Fitting a helical minibinder to a Mycoplasma lipoprotein

The site on this lipoprotein from the Mycoplasma mycoides group posed a problem of mixed chemistry. Its loops presented aromatic rings and leucines among charged and polar side chains, so a binder had to cover greasy surface while leaving polar groups with partners or access to water.

Target sequence, possibly a single domain: MILGYEKTNNPKDGYKLKEIPTNINKVPKYLPGIVTSLEGAFKNNQNEKIDGIEHWDTSKVKNMYQTFFGANKFNTDISKWKTSSVTDMRCMFAYTNSFNKDLSEWNVEKTFLSLGFAKGSSYENNRALWPHFKNNNR

Starting minibinder, 89 residues: EPSYMHVTSAEARALKNYGADLLEILDNPEIAGKLSPKTEEEIQLLTEISVTQIVLHSAIEDGFSESIIRAEKKELRDLVEELEEVRAQ

This is the structural model for those sequences.
């Protein structure tokens, strides 16, 4: 498949990756460098493994709001994602039921929006595996 | 159903931004150190309410099960009641 993306509401920002159809389990191995938002990109995805995303260069991504919201079976190891520019991870893994990867090494220095990160998920209880968020709302 | 259970796309966007504003207040050391314990509790409850509203809106929009939607509605109601109790102190 070919990745789609669109301009954000602020023309000075980069592009938002268009939501991937929920049945897709394989994407290109390269994330376009113009993409700064993965907001809702894999909402409700039906697959345990989404082939191609493990080694995406996410260094320019600023927004991961709801990226895997409701992705029941999702359990791809994305620990290699570069998160140092990300400011928003709210509800990123909300209502995931299978995710159990170690994200404790993620750089979340700029992530001031993290509330609901794993709300309603089995991952909610795996706090040792979470990024080390700075704010009190964790 | 209470009216807070039916949100538009515009309301969903407002709820998303509201949480951001509240978290910025709590994360600012110049402001956070000057807040009373009551004010800190109010802000914490407002942030929990905003996240619960976001999740409830998305769950309804995406067709989640009735049991999940009911649980989120109950949590929202409980949080609003707790906030009212704090404000009455």
């Amino acid at each position: 498949m070919i990745l789609g993306y669109e301009k954000t509401n602020n023309p000075k920002d980069g592009y938002k990756l268009k939501e991937i159809p929920t049945n897709i389990n394989k994407v290109p191995k390269y994330l376009p460098g113009i993409v700064t938002s993965l907001e809702g990109a894999f909402k409700n995805n039906q697959n345990e493994k989404i082939d191609g995303i493990e080694h995406w260069d996410t260094s320019k991504v600023k927004n991961m709001y709801q990226t895997f919201f409701g992705a029941n079976k999702f359990n791809t190891d994305i620990s290699k994602w570069k998160t140092s520019s990300v400011t928003d991870m709210r509800c990123m893994f909300a209502y995931t039921n299978s995710f159990n990867k170690d994200l404790s090494e993620w750089n979340v220095e700029k992530t001031f929006l993290s509330l609901g990160f794993a709300k309603g998920s089995s991952y909610e209880n795996n706090r040792a595996l979470w990024p080390h968020f700075k704010n009190n709302n964790r | 159903e209470p009216s807070y259970m039916h949100v538009t796309s515009a309301e969903a966007r407002a709820l998303k931004n509201y949480g951001a504003d509240l978290l910025e207040i709590l994360d600012n050391p110049e402001i956070a150190g000057k807040l009373s314990p009551k004010t800190e509790e109010e802000i914490q409850l407002l942030t929990e309410i905003s996240v619960t509203q976001i999740v409830l809106h998305s769950a309804i929009e995406d067709g989640f099960s009735e049991s999940i939607i009911r649980a989120e509605k109950k949590e929202l109601r409980d949080l609003v009641e707790e906030l009212e109790e704090v404000r009455a102190q």

All structures and binding outcomes here were computed, and none was measured. Each round made one edit to the binder that ranked best at the time, called the baseline.

Round 1. Val55→Tyr replaced a helix 3 residue that rested against the target's Phe69, Tyr95 and Lys119. Upon this edit, the complex was predicted to form far less readily. No reliable pose emerged, perhaps because the ring overfilled the valine's space.

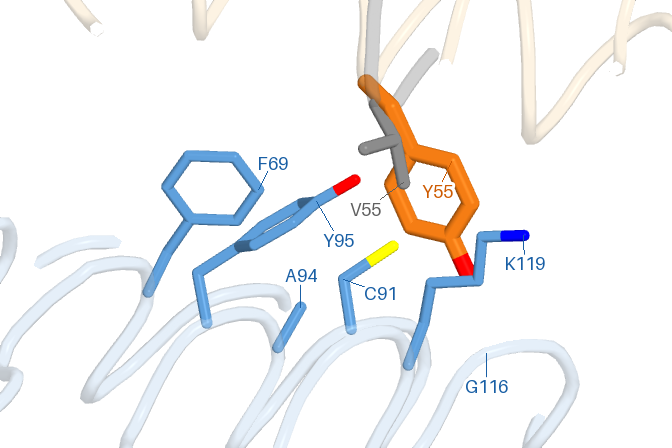
Val55→Tyr, with the old side chain gray, the new one orange and target residues, including Phe69, Tyr95 and Lys119, blue. Only one of the repeated predictions is pictured each time, with dashes for its possible hydrogen bonds; some don't hold up in repeat predictions, and the text doesn't count them.

Round 2. Glu72→Tyr changed a helix 4 residue that packed against and hydrogen-bonded to target Tyr95 and formed a salt bridge with target Lys119. Against the baseline, it lost heavily on predicted binding. The binder's placement became uncertain, plausibly because tyrosine could not supply the carboxylate's charge.

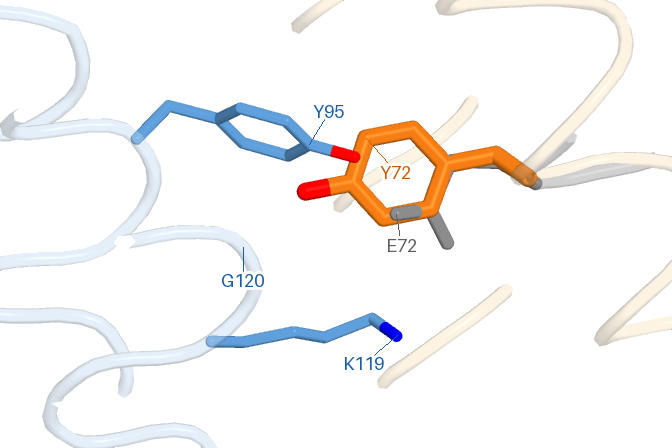
Glu72→Tyr, overlaid on the baseline pose, beside target Tyr95 and Lys119.

Round 3. Ile54→Arg altered a helix 3 residue lying against target Tyr65. The variant performed worse than the baseline in the prediction. It had no dependable pose; a long, charged chain may have been a poor substitute for compact hydrocarbon.

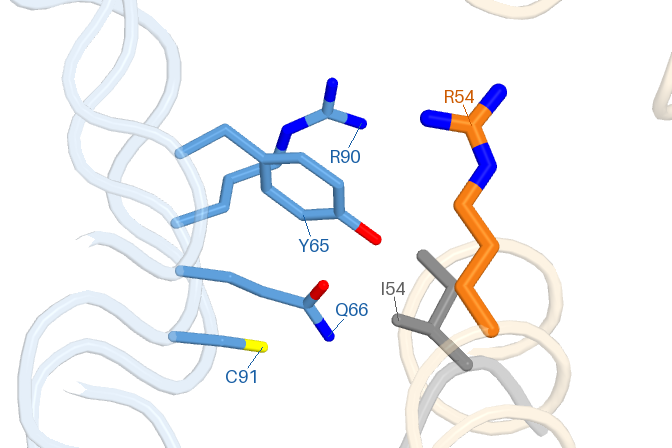
Ile54→Arg near target Tyr65, Gln66 and Arg90.

Round 4. Val55→Gln put an amide where valine met target Phe69, Tyr95 and Lys119. Carrying it, the binder was expected to bind far worse than the baseline. No convincing arrangement appeared, and glutamine was probably too long or too polar here.

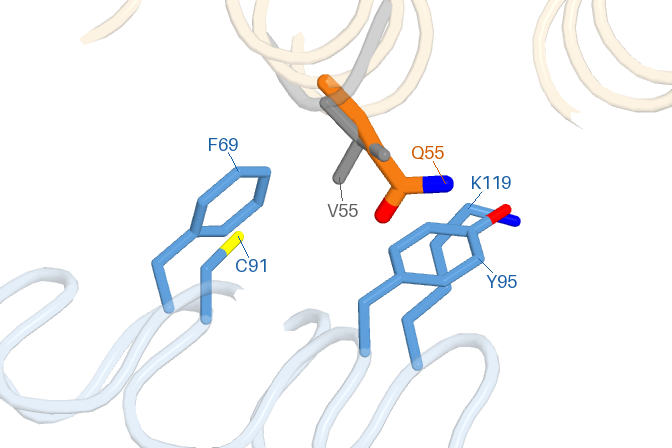
Val55→Gln, overlaid on the baseline pose, among target Phe69, Tyr95 and Lys119.

Round 5. Leu26→Phe enlarged a helix 1 residue with no consistent target contact. The modelled complex formed about as readily, and the baseline stood. The ring reached target Arg138 and binder Thr47 settled against target Leu115, so added contacts did not guarantee a gain.

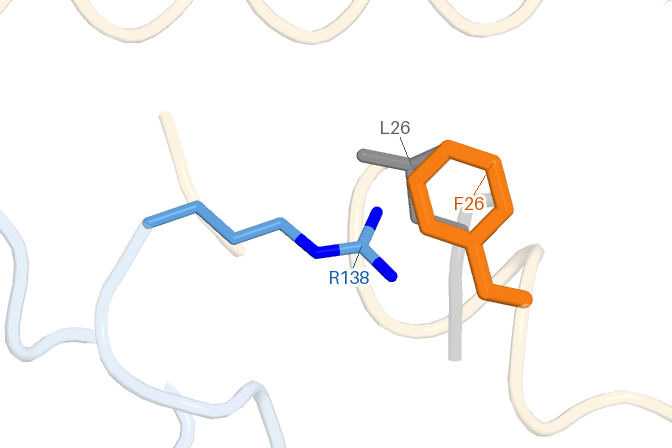
Leu26→Phe beside target Arg138, with the old binder overlaid on the new pose.

Round 6. Ile54→Trp swapped the side chain touching target Tyr65 for an indole. It lost to the baseline by a wide margin on computed binding. The pose was unresolved, and together with arginine this suggested little room for large residues.

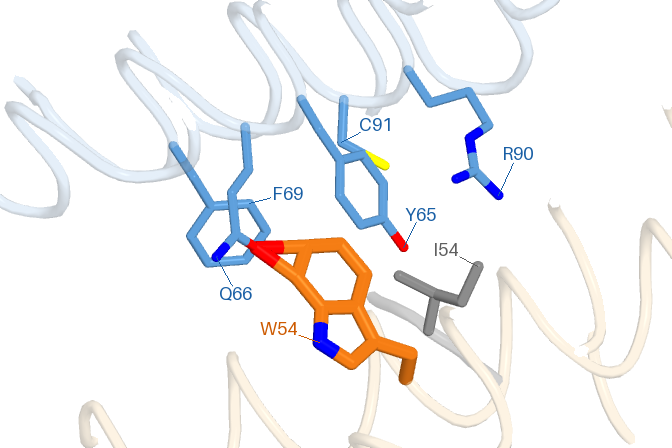
Ile54→Trp near target Tyr65, Phe69 and Arg90.

Round 7. Val55→Trp again changed the residue against target Phe69, Tyr95 and Lys119. In the model, this variant performed far worse than the baseline. It could not be placed with confidence, consistent with a size limit.

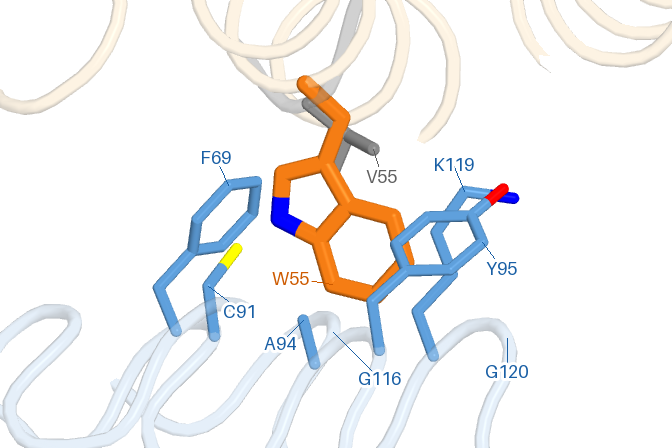
Val55→Trp, overlaid on the baseline pose, among target Phe69, Tyr95 and Lys119.

Round 8. Thr47→Ile replaced a helix 3 residue that only grazed target Leu115. With isoleucine, the binder was predicted to bind better, and it became the baseline. The contact stayed marginal, while binder Ile54 lost its packing against target Tyr65. A nonpolar neighbor may have suited the leucine, but the contacts did not explain the gain.

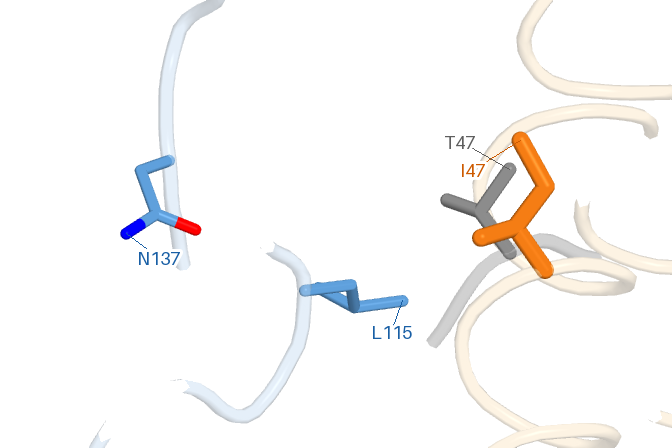
Thr47→Ile beside target Leu115 and Asn137.

Round 9. Glu48→Asp shortened a helix 3 residue that lay against target Arg138 and formed a salt bridge with it. After this edit, the predicted complex formed less readily. The bridge survived but the packing vanished, suggesting that glutamate's extra methylene mattered.

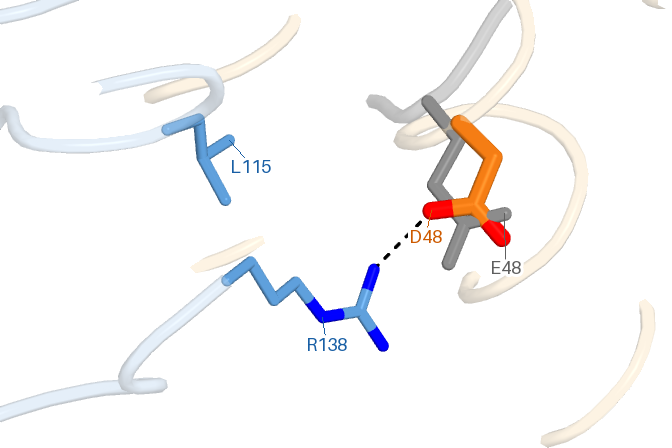
Glu48→Asp beside target Leu115 and Arg138.

Round 10. Ile68→Trp enlarged a helix 4 residue resting on target Tyr95. Against the baseline, it lost badly on modelled binding. No trustworthy pose remained, possibly because the indole crowded that tyrosine.

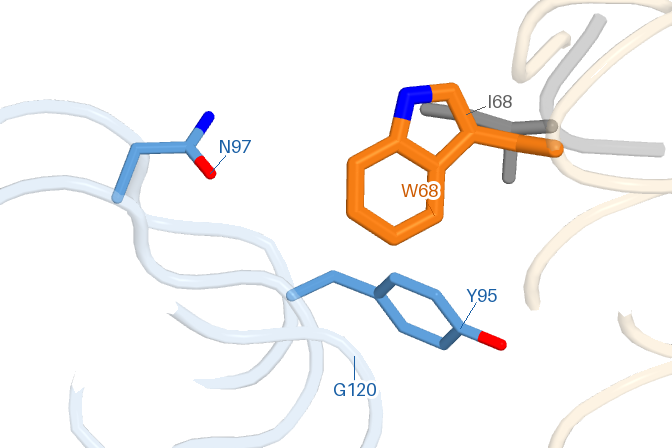
Ile68→Trp near target Tyr95, Asn97 and Gly120.

Round 11. Glu72→Lys reversed the charge of the residue engaging target Tyr95 and Lys119. The variant was predicted to perform far worse than the baseline. Its contacts were uncertain, but repulsion from Lys119 was plausible, and both replacements here pointed to a need for the acid.

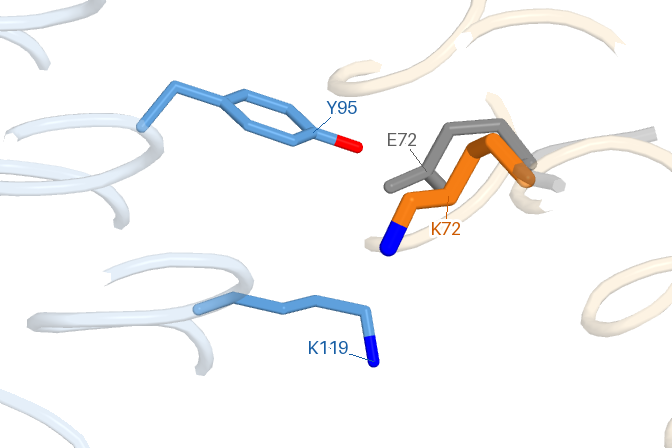
Glu72→Lys beside target Tyr95 and Lys119.

Round 12. Asp62→Ser changed a helix 3 residue that formed a salt bridge with target Lys43 and both touched and hydrogen-bonded to target Asn44. Carrying serine, the binder was expected to bind better, and the edit joined Ile47 in the baseline. Ser62 kept only the hydrogen bond to Asn44, while binder Ser58 gained one to Lys43. Exposed salt bridges often contribute little, so this rearrangement may have been a favorable trade.

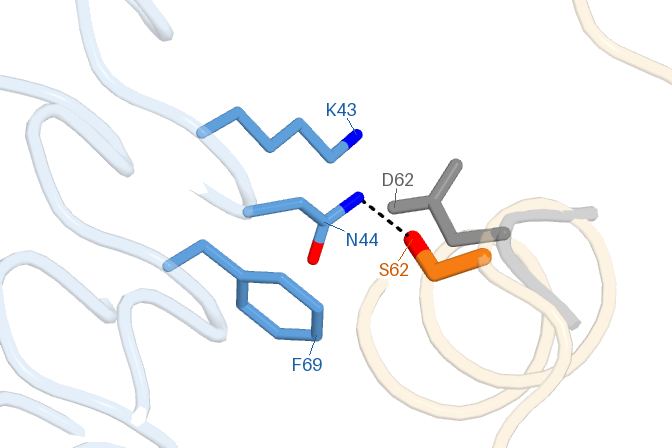
Asp62→Ser near target Lys43, Asn44 and Phe69.

Round 13. Val55→Tyr recurred on the updated baseline, where valine touched target Phe69 and Lys119. The computed complex again formed far less readily. This time tyrosine lay against target Cys91, Gly116 and Lys119 and hydrogen-bonded to the Gly116 backbone, but left Phe69. The new contacts apparently could not offset a poor fit.

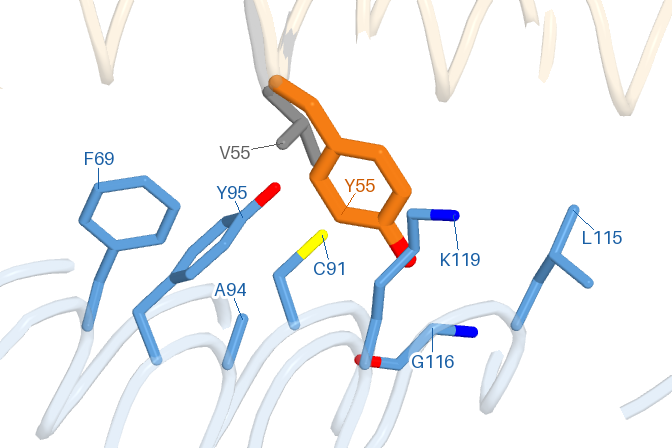
Val55→Tyr among target Phe69, Cys91, Gly116 and Lys119.

Round 14. Phe64→Leu altered a binder loop residue covering target Phe69 and Tyr95. It roughly tied the baseline on predicted binding and was not kept. Leucine retained both contacts, and binder Glu72 added packing against target Lys119, so hydrophobic bulk seemed sufficient without a ring.

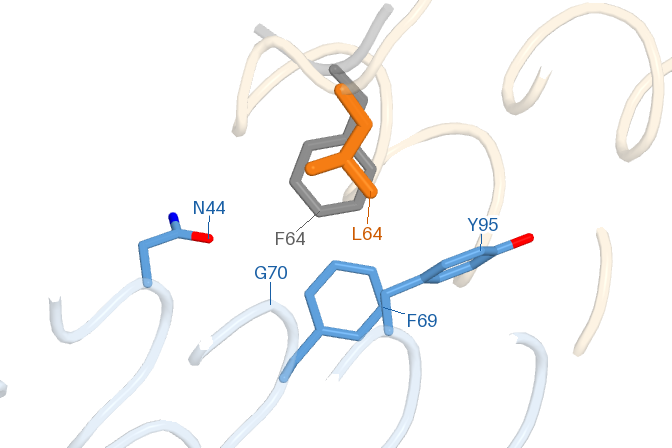
Phe64→Leu beside target Phe69 and Tyr95.

Round 15. Leu23→Gln replaced a helix 1 residue touching target Leu113 and Arg138. The variant performed far better in the prediction and became the baseline. Glutamine kept Leu113 and exchanged Arg138 for target Phe112. Its amide may have lain against the ring while tolerating water better than leucine, though the contacts alone hardly explained so large a gain.

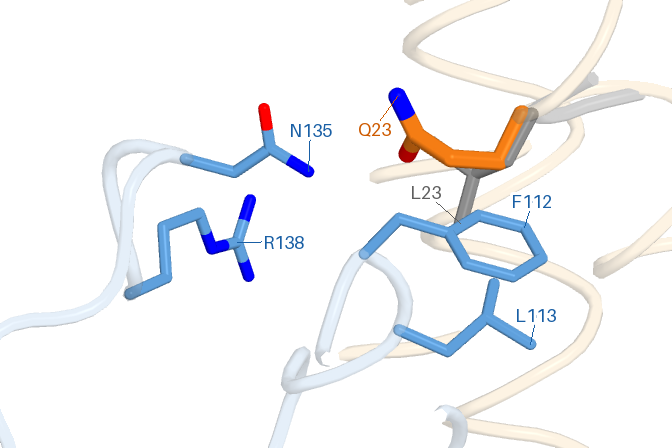
Leu23→Gln among target Phe112, Leu113 and Arg138.

Round 16. Asp27→Asn neutralized a helix 1 residue that brushed target Phe112 and Asn135. With it, the binder was modelled to bind much like the baseline, which stayed. Asparagine made the same faint contacts, suggesting that charge mattered little here, although binder Gln23 and Glu24 slipped off Phe112.

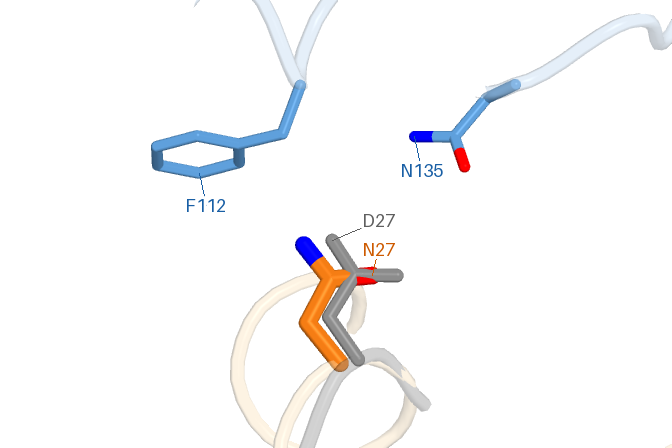
Asp27→Asn near target Phe112 and Asn135.

Round 17. Val55→Thr introduced a hydroxyl where valine met target Phe69 and Lys119. The complex was predicted to form about as readily, and valine remained. Threonine kept both contacts and hydrogen-bonded to Lys119, while binder Gln23 and Glu24 left target Phe112 and binder Ile54 left target Tyr65. Its valine-like shape probably explained why it was tolerated.

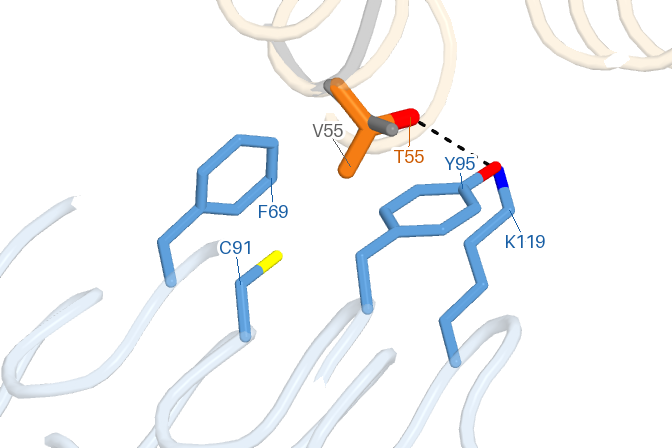
Val55→Thr among target Phe69, Tyr95 and Lys119.

Round 18. Lys34→Arg changed a helix 2 residue with no lasting target contact. Against the baseline, it lost heavily on computed binding. Arginine found no steady partner either, and binder Gln23 and Glu24 lost target Phe112. The same loss had accompanied ties, so the contacts left this result unexplained.

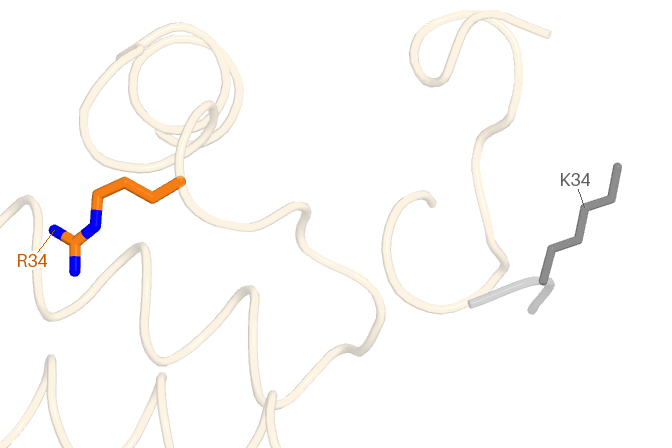
Lys34→Arg, with the old binder overlaid on the new pose and no target residue near enough to draw.

The best design came from round 15, carried Thr47→Ile, Asp62→Ser and Leu23→Gln, and ranked far above the start, with a confidently predicted interface.

Final sequence: EPSYMHVTSAEARALKNYGADLQEILDNPEIAGKLSPKTEEEIQLLIEISVTQIVLHSAIESGFSESIIRAEKKELRDLVEELEEVRAQ

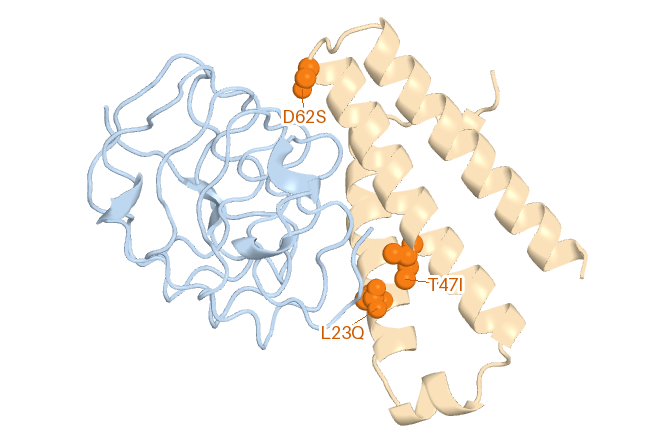
The final complex, with the target pale blue, the binder pale orange and side chains differing from the start as orange spheres.

At the center of the site, the predictions favored compact, branched side chains: binder Ile54 against target Tyr65, valine or threonine at binder position 55 against target Phe69, and binder Ile68 against target Tyr95. Either phenylalanine or leucine served at binder position 64.

Around that center, they favored glutamates facing positive charges, with binder Glu48 reaching target Arg138 and binder Glu72 reaching target Lys119. Binder Glu75 paired with both, though it was never varied. Elsewhere on the binder, they preferred glutamine at 23 against target Phe112 and Leu113, isoleucine at 47, and serine at 62 bonding to target Asn44, with binder Ser58 engaging target Lys43 and Gln66.

The predictions argued against longer or bulkier residues at binder positions 54, 55 and 68, removing the acid at 72, shortening it at 48 and, for reasons unclear, placing arginine at 34.